# Designing an antibody Fv against TonB

The target is the energy transducer TonB from Empedobacter, possibly a single domain of it.

Target sequence: MKRLILISGIFLSQFLFAQKIYTKNQVDKEPTFSACNNRIDEQCFSKKLISELTKKLSDFLVTLPKGVYKSTINFTINEDGKFTNYKYSGNKKLGEESVNALKIIMLKQEKNKVKVIPANIKGKAVKMSYSLPVNIKIDA

Starting Fv, numbered sequentially along its heavy (H:) and light (L:) chains: VH: EVQLVESGGGLVQPGKSLKLSCEASGFTFSEYVMHWVRQAPGRGLESVAYINHDSSKIKYADAVKGRFTVSRDNAKNLLFLQMNILKSEDTAMYYCARQYRNFLYWGQGTMVTVSS VL: DIQMTQSPSSLPASLGDRVTINCQASQDTDYKVNWYQQKPGKAPKLLIYYTVLLEDGVPSRFSGSGSGRDSSFTISSLESEDIGSYYCQQQDVLKFTFGPGTKLEIK

Predicted starting complex, target first:
């Protein structure tokens, strides 16, 4: 009886720890696209995300008056490389549209079998929080 | 609360003119692209015109080019549609619509009937 | 210019049915298809945007899917309040193009 209860308690405790979300300073390797892996350019992942996001936002940007628009998109990159828990801060229109555009970008990449390599600690995949700044200036 | 209230519809003879108005409230009108969309009785939705924030970009459906003019008065929160040389095929409910991101929020519409 | 087709044009269905409406554009939509519901005598209401995303406050029985030139809209279990016309719509920059519509009726 005691040994069975102890085994159940151990499994429950270990399951709870497996749900931790790390920050970039706590992981051995940050998330990346498979095409970016082992590249010298440490910004390959973020540059590709921003490039795709800017393309997707082009029609939306036409709807904005002149000005400076800033938003930060926050999400979790899971152990399977999928993005979850989207939220934003800063400009509402830009933040909402950027979250939606990013969801669609990731859906398209999954369908095209573009793989996101998750963050890891000692080779084990972990969840990591990610912050993507989006800064747009509309001149005309 | 966001509101779009169209007015100026009615019965009119072919070849005549009519001016529609849309009064906007509950949002900063001058920050939004605005649209006119129409629906003939028992038919589907058809884009008529759009106008951006400062009127620097305006487009019309081919069926209304040269006859219809969209304009806005940002100081009064008004969108207009001047309809000239009306034809029976222009008979429709006309909706004022606000573009938000990539989709539309709609007013209740005003009916235009072109009949002899 | 983008051309949009939509099928079927009329769809009689029973309560509880799974209903699917299809939309095809003349060009790749790039996931920029929206779906509107128009109840009789009312203005259109947004249900689905970006082909697959559900508008806030819209019941989860509504869904969208598609890629390329093809999109579809699904009601998983039809309810009596779902009577009306359904329109797909695509945006090209500021130009909005609507499908011809599907009239959904309870038989």
């Amino acid at each position: 009886m005691k040994r069975l209860i102890l085994i159940s308690g151990i499994f429950l405790s270990q399951f709870l720890f497996a749900q931790k979300i790390y920050t970039k300073n706590q992981v051995d390797k940050e998330p990346t696209f498979s095409a970016c892996n082992n590249r010298i350019d440490e910004q390959c992942f973020s540059k590709k995300l921003i490039s795709e996001l800017t393309k997707k936002l082009s029609d939306f940007l036409v709807t904005l008056p002149k000005g400076v628009y800033k938003s930060t998109i926050n999400f979790t990159i899971n152990e399977d490389g999928k993005f979850t828990n989207y939220k934003y801060s800063g400009n509402k229109k830009l933040g909402e549209e950027s979250v939606n555009a990013l969801k669609i970008i990731m859906l398209k990449q999954e369908k095209n079998k573009v793989k996101v390599i998750p963050a890891n600690i000692k080779g084990k995949a972990v969840k990591m929080s990610y912050s993507l700044p989006v800064n747009i200036k509309i001149d005309a | 609360e966001v509101q779009l209230v169209e007015s100026g519809g009615g019965l009119v003879q072919p070849g005549k003119s009519l001016k529609l108005s849309c009064e906007a409230s509950g949002f900063t009108f001058s920050e939004y692209v605005m649209h006119w969309v129409r629906q003939a009785p028992g038919r589907g939705l058809e884009s008529v015109a759009y106008i951006n924030h400062d009127s620097s970009k305006i487009k019309y459906a081919d069926a209304v080019k040269g006859r219809f003019t969209v304009s806005r008065d940002n100081a009064k929160n008004l969108l207009f549609l001047q309809m000239n040389i009306l034809k029976s095929e222009d008979t429709a409910m006309y909706y004022c619509a606000r573009q938000y991101r990539n989709f539309l929020y709609w007013g209740q519409g005003t009916m235009v009937t072109v009949s002899s | 210019d983008i051309q949009m087709t939509q099928s079927p044009s009329s769809l009689p269905a029973s309560l509880g049915d799974r209903v699917t409406i299809n939309c095809q554009a003349s060009q790749d939509t790039d996931y920029k298809v929206n779906w509107y519901q128009q109840k009789p005598g009312k203005a259109p209401k947004l249900l689905i945007y970006y082909t697959v995303l559900l508008e806030d406050g819209v019941p989860s029985r509504f869904s969208g899917s598609g890629s390329g030139r093809d999109s579809s809209f699904t009601i998983s279990s039809l309810e009596s309040e779902d009577i009306g016309s359904y329109y797909c719509q695509q945006q090209d920059v500021l130009k909005f193009t609507f499908g011809p519509g599907t009239k959904l009726e309870i038989k």

Every structure and binding effect here is predicted, not measured.

## Trial 1

Problem: In the starting design, our first template, L:Asp30 forms salt bridges with target Lys56 and Lys108, while L:Tyr31 rests against Ile104, Leu107 and Lys108 (unprefixed residues are always the target's). Do the swaps L:Asp30→Val and L:Tyr31→Arg undermine what the template does well?

Solution: Yes, predicted binding falls sharply, and no reliable pose emerges. Removing a negative charge and adding a positive one probably suits this lysine-rich patch poorly.

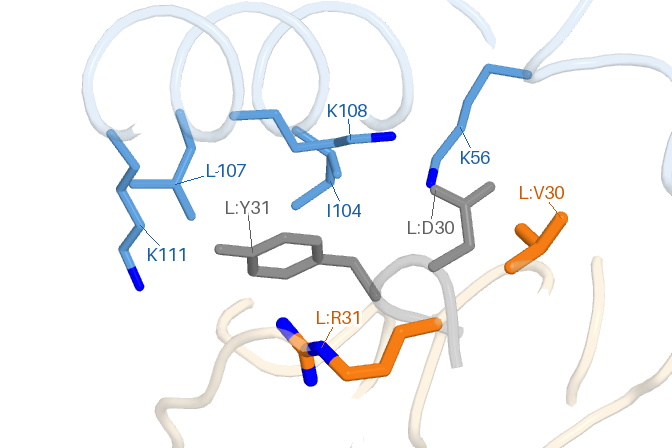
L:Asp30→Val and L:Tyr31→Arg overlaid on the template's pose near Lys56, Ile104 and Lys108, with old side chains gray, new ones orange and target residues blue. Throughout, dashed lines are the polar contacts of just the one model drawn; the text follows the consensus of the predictions, so the two can differ.

## Trial 2

Problem: Framework residue L:Tyr49 touches and hydrogen-bonds to Asn100, and L:Leu53 in CDR-L2 contacts Asn100 and Ile104. Would we anticipate weaker predicted binding with L:Tyr49→Trp and L:Leu53→Val?

Solution: Yes, binding is predicted to weaken. The pose shifts, tryptophan meets Asn100 without the hydrogen bond, and the shorter valine makes no lasting contact. Either loss could be responsible.

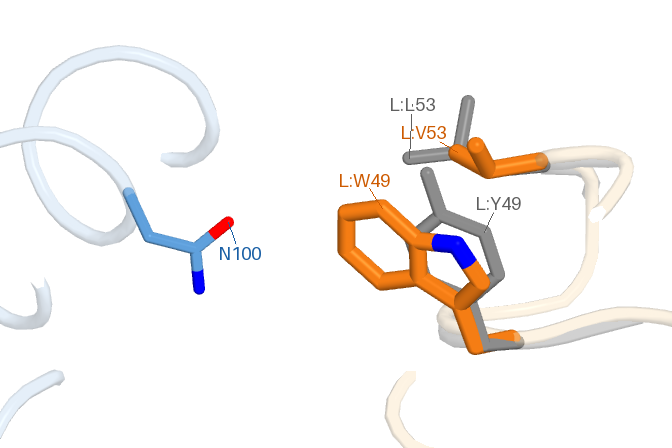
L:Tyr49→Trp and L:Leu53→Val near Asn100, with the template overlaid on the new pose.

## Trial 3

Problem: Return to L:Leu53, against Asn100 and Ile104. Should we expect L:Leu53→Phe to leave binding intact, or change it?

Solution: Expect a change for the better; this becomes the template. Phenylalanine keeps both contacts and adds Lys103, although neighbouring binder residues lose some packing. Its broad ring probably covers this helix face better.

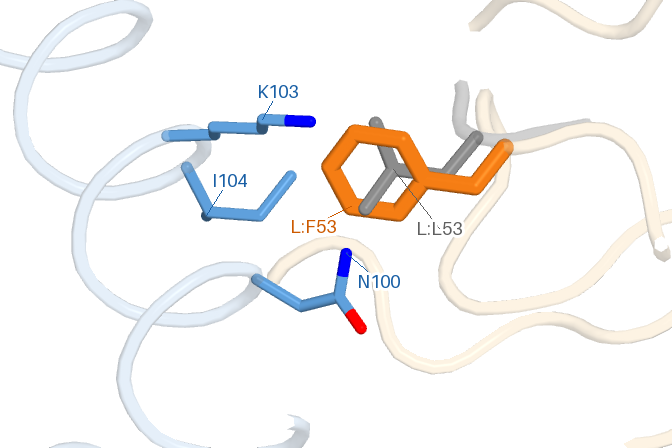
L:Leu53→Phe beside Asn100, Lys103 and Ile104.

## Trial 4

Problem: L:Tyr31 now lies against Ile104 and Lys108 and hydrogen-bonds to Lys111, while L:Phe53 covers Asn100, Lys103 and Ile104. What do L:Tyr31→Asp and L:Phe53→Asn do to binding?

Solution: They severely impair predicted binding. Aspartate pairs with Lys111, but asparagine finds no steady partner and the Fv shifts. The salt bridge apparently cannot repay the lost aromatic packing.

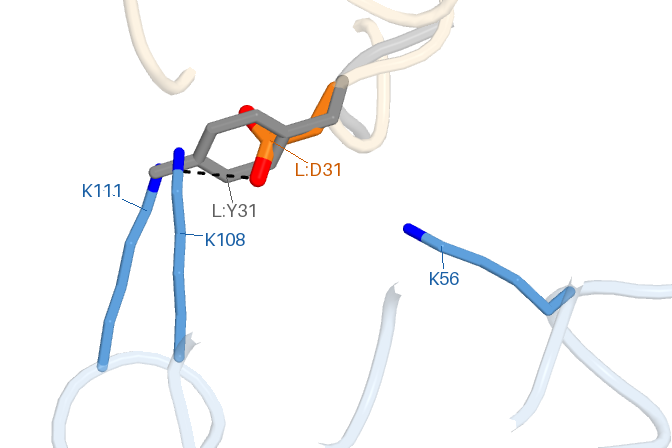
L:Tyr31→Asp near Lys56, Lys108 and Lys111, with the template overlaid on the new pose.

## Trial 5

Problem: Take the same two rings, both touching Ile104. Is the variant with L:Tyr31→Gln and L:Phe53→Tyr predicted to be the better binder?

Solution: No, it is predicted to be far worse. In an altered pose, glutamine disengages and the new tyrosine meets Leu107 instead. Losing the cover over Ile104 is a plausible cause, though neither swap is tested alone.

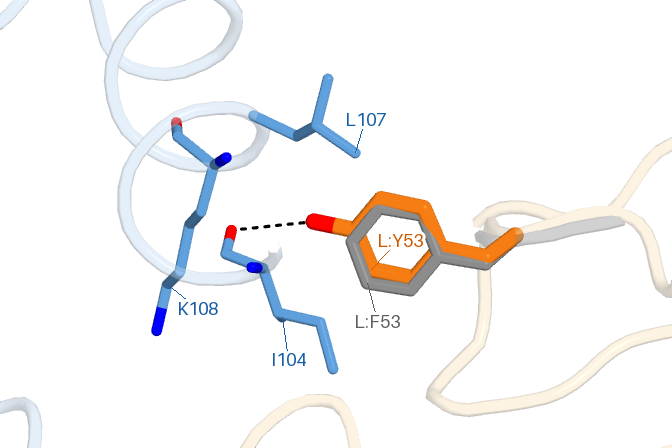
L:Phe53→Tyr near Ile104, Leu107 and Lys108, with the template overlaid on the new pose.

## Trial 6

Problem: H:Tyr32 in CDR-H1 leans on Lys93. Can you tell me whether predicted binding gets worse or better with H:Tyr32→Met?

Solution: Worse, according to the calculation. Methionine only grazes Lys93, and CDR-H3 loses some packing against Glu96 and Phe60. A flat ring may support lysine's hydrocarbon stem better than a flexible chain does.

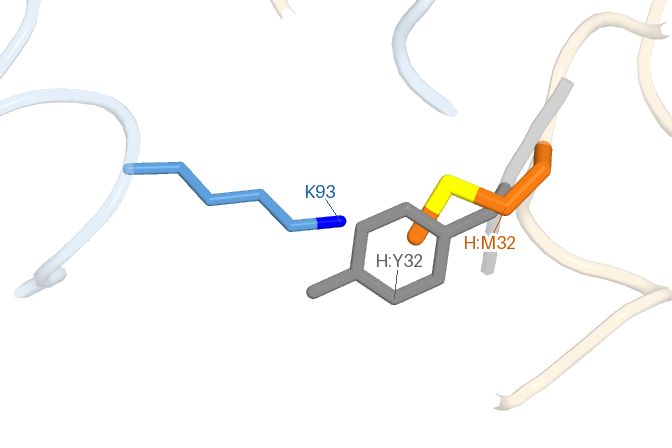
H:Tyr32→Met beside Lys93.

## Trial 7

Problem: H:His53 in CDR-H2 contacts Pro65. H:Tyr100 in CDR-H3 touches Lys93 and Glu96, hydrogen-bonding to the latter. Do H:His53→Thr and H:Tyr100→Phe undermine the template?

Solution: Yes, modelled binding drops greatly. The pose moves, leaving threonine scarcely reaching Pro65 and phenylalanine just brushing Glu96. The tyrosine hydroxyl may anchor CDR-H3, but removing histidine could also matter.

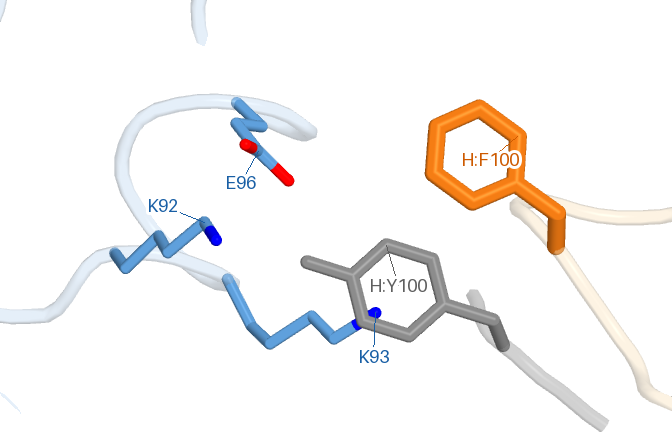
H:Tyr100→Phe near Lys92, Lys93 and Glu96.

## Trial 8

Problem: H:Phe103 in CDR-H3 has no consistent contact with the target. Would we anticipate weaker computed binding with H:Phe103→Arg?

Solution: No, better binding is predicted, and this becomes the template. Arginine has no stable partner either. Elsewhere, L:Ser67 gains packing with Lys111 and L:Val93 with Asp59, but the contacts do not clearly explain the improvement.

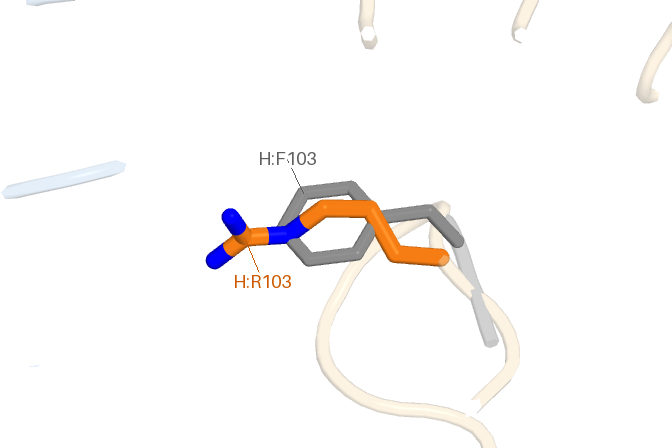
H:Phe103→Arg, with no target residue near enough to draw.

## Trial 9

Problem: The neighbouring H:Asn102 also lacks a regular target partner. Should we expect H:Asn102→Phe to leave binding intact, or change it?

Solution: Expect a large change for the worse. The ring reaches Asp59, Phe60 and Glu97, while H:Arg101 loses a hydrogen bond to Asn100. Shielding two carboxylates from water may cost more than the added packing returns.

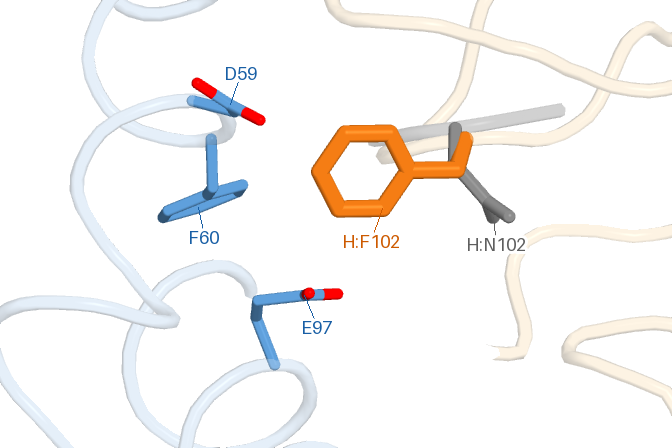
H:Asn102→Phe among Asp59, Phe60 and Glu97.

## Trial 10

Problem: In the current template, L:Tyr49 only skims Asn100. What does L:Tyr49→Thr do to binding?

Solution: It impairs computed binding. Threonine falls out of contact, and Asn100 loses its hydrogen bond from H:Arg101 while gaining packing from L:Tyr50. The tyrosine at L:49 perhaps helps position its neighbours.

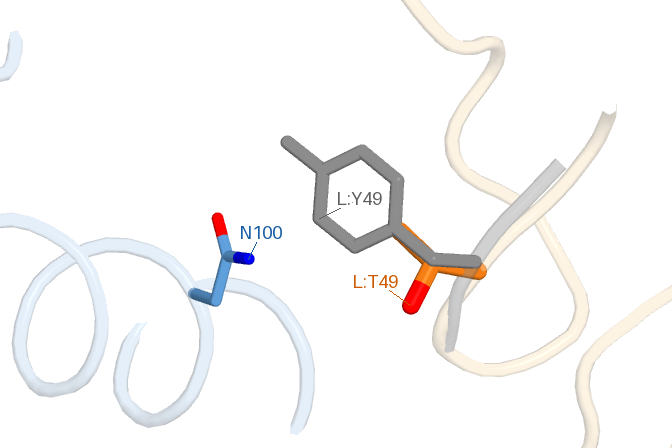
L:Tyr49→Thr near Asn100.

## Trial 11

Problem: In CDR-H3, H:Gln99 brushes Thr63, and H:Arg103 has no firm target contact. Are H:Gln99→Asn and H:Arg103→Pro predicted to give the better binder?

Solution: No, the variant is predicted to be worse. Contacts at both positions stay much the same, yet H:Arg101 loses hold of Phe60 and Glu97. Proline's constrained backbone or the shorter asparagine may reshape the loop.

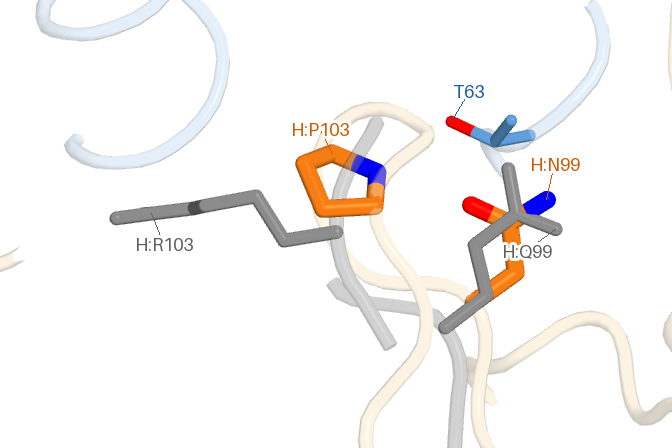
H:Gln99→Asn and H:Arg103→Pro, shown with Thr63.

## Trial 12

Problem: H:Tyr100 rests on Lys93 and hydrogen-bonds to Glu96, while L:Phe53 spans Asn100, Lys103 and Ile104. Can you tell me whether modelled binding gets worse or better with H:Tyr100→Trp and L:Phe53→Tyr?

Solution: Much worse, the prediction says. The pose is too uncertain for contacts to explain why. Both swaps enlarge a side chain and alter its hydrogen bonding, so either might spoil the fit.

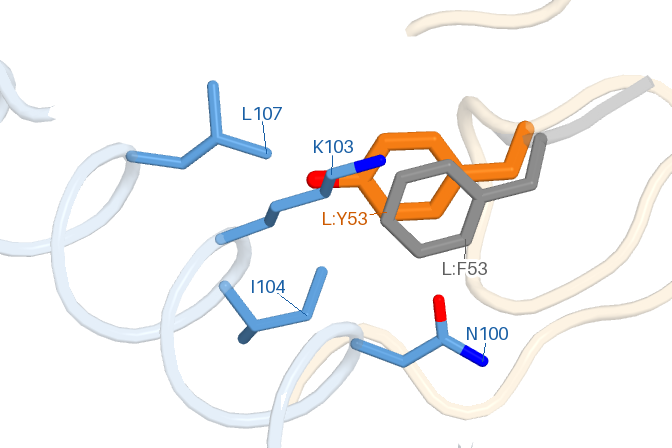
L:Phe53→Tyr near Asn100, Lys103, Ile104 and Leu107.

## Trial 13

Problem: L:Lys32 in CDR-L1 forms a salt bridge with Asp59. Does L:Lys32→Asp undermine what the template does well?

Solution: Yes, predicted binding weakens. Aspartate pairs with Lys56 but sits close to Asp59. Turning the attraction to Asp59 into repulsion likely outweighs the new bridge.

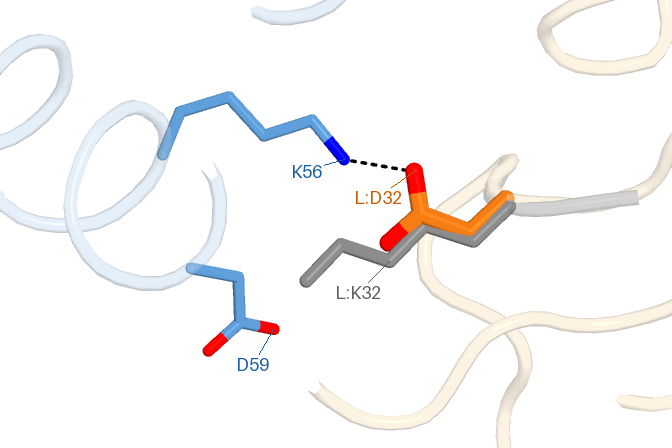
L:Lys32→Asp beside Lys56 and Asp59.

## Trial 14

Problem: H:Lys57 in CDR-H2 grazes Val62. H:Arg101 lies against Phe60, Glu96 and Glu97, forms salt bridges with both glutamates and hydrogen-bonds to Asn100. Would we anticipate weaker modelled binding with H:Lys57→Arg and H:Arg101→Leu?

Solution: No, stronger binding is predicted, and both swaps are kept. H:Arg57 settles against Val62, while leucine nestles among Phe60, Lys93, Glu96 and Glu97. H:Arg103 now pairs with Glu96, and H:Tyr100 adds a hydrogen bond to Lys92. Leucine plausibly supplies packing while a neighbour takes over the charge pairing, but neither swap can be credited alone.

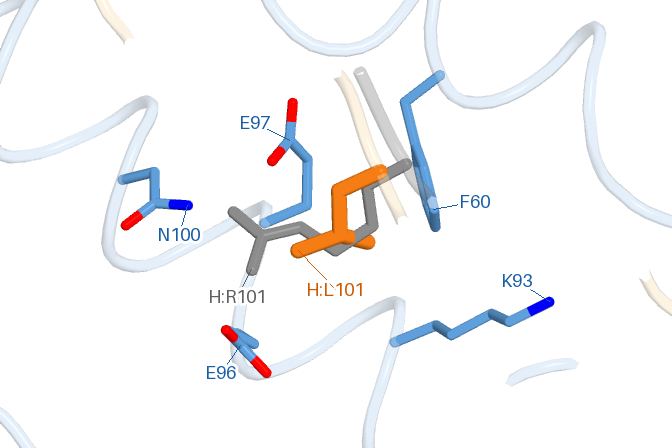
H:Arg101→Leu among Phe60, Lys93, Glu96, Glu97 and Asn100.

## What this target wants

The best design carries L:Leu53→Phe, H:Phe103→Arg, H:Lys57→Arg and H:Arg101→Leu. It is predicted to bind far better than the start, with a confidently modelled interface.

Final sequence: VH: EVQLVESGGGLVQPGKSLKLSCEASGFTFSEYVMHWVRQAPGRGLESVAYINHDSSRIKYADAVKGRFTVSRDNAKNLLFLQMNILKSEDTAMYYCARQYLNRLYWGQGTMVTVSS VL: DIQMTQSPSSLPASLGDRVTINCQASQDTDYKVNWYQQKPGKAPKLLIYYTVFLEDGVPSRFSGSGSGRDSSFTISSLESEDIGSYYCQQQDVLKFTFGPGTKLEIK

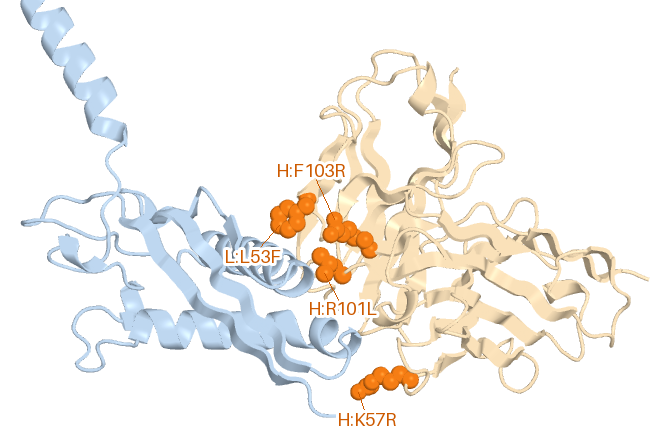
The final complex, with the target pale blue, the binder pale orange and the changed side chains as orange spheres.

The predictions favor aromatic side chains along the target's helical stretch from Lys92 to Lys111: H:Tyr32 on Lys93, H:Tyr100 hydrogen-bonding to Lys92 and Glu96, and L:Tyr31 and L:Phe53 around Ile104, alongside the unvaried L:Tyr50. They also favor keeping L:Tyr49, despite its marginal contact.

Charges in the favored design complement the target's, with L:Asp30 facing Lys56 and Lys108, L:Lys32 facing Asp59, and H:Arg103 facing Glu96. Nonpolar H:Leu101 against Phe60 and long H:Arg57 against Val62 are supported as a pair.

The predictions disfavor an acid beside Asp59 and a bulky ring at H:102. Paired swaps also caution against proline at H:103, small side chains at L:53, and assuming that one aromatic ring can stand in for another.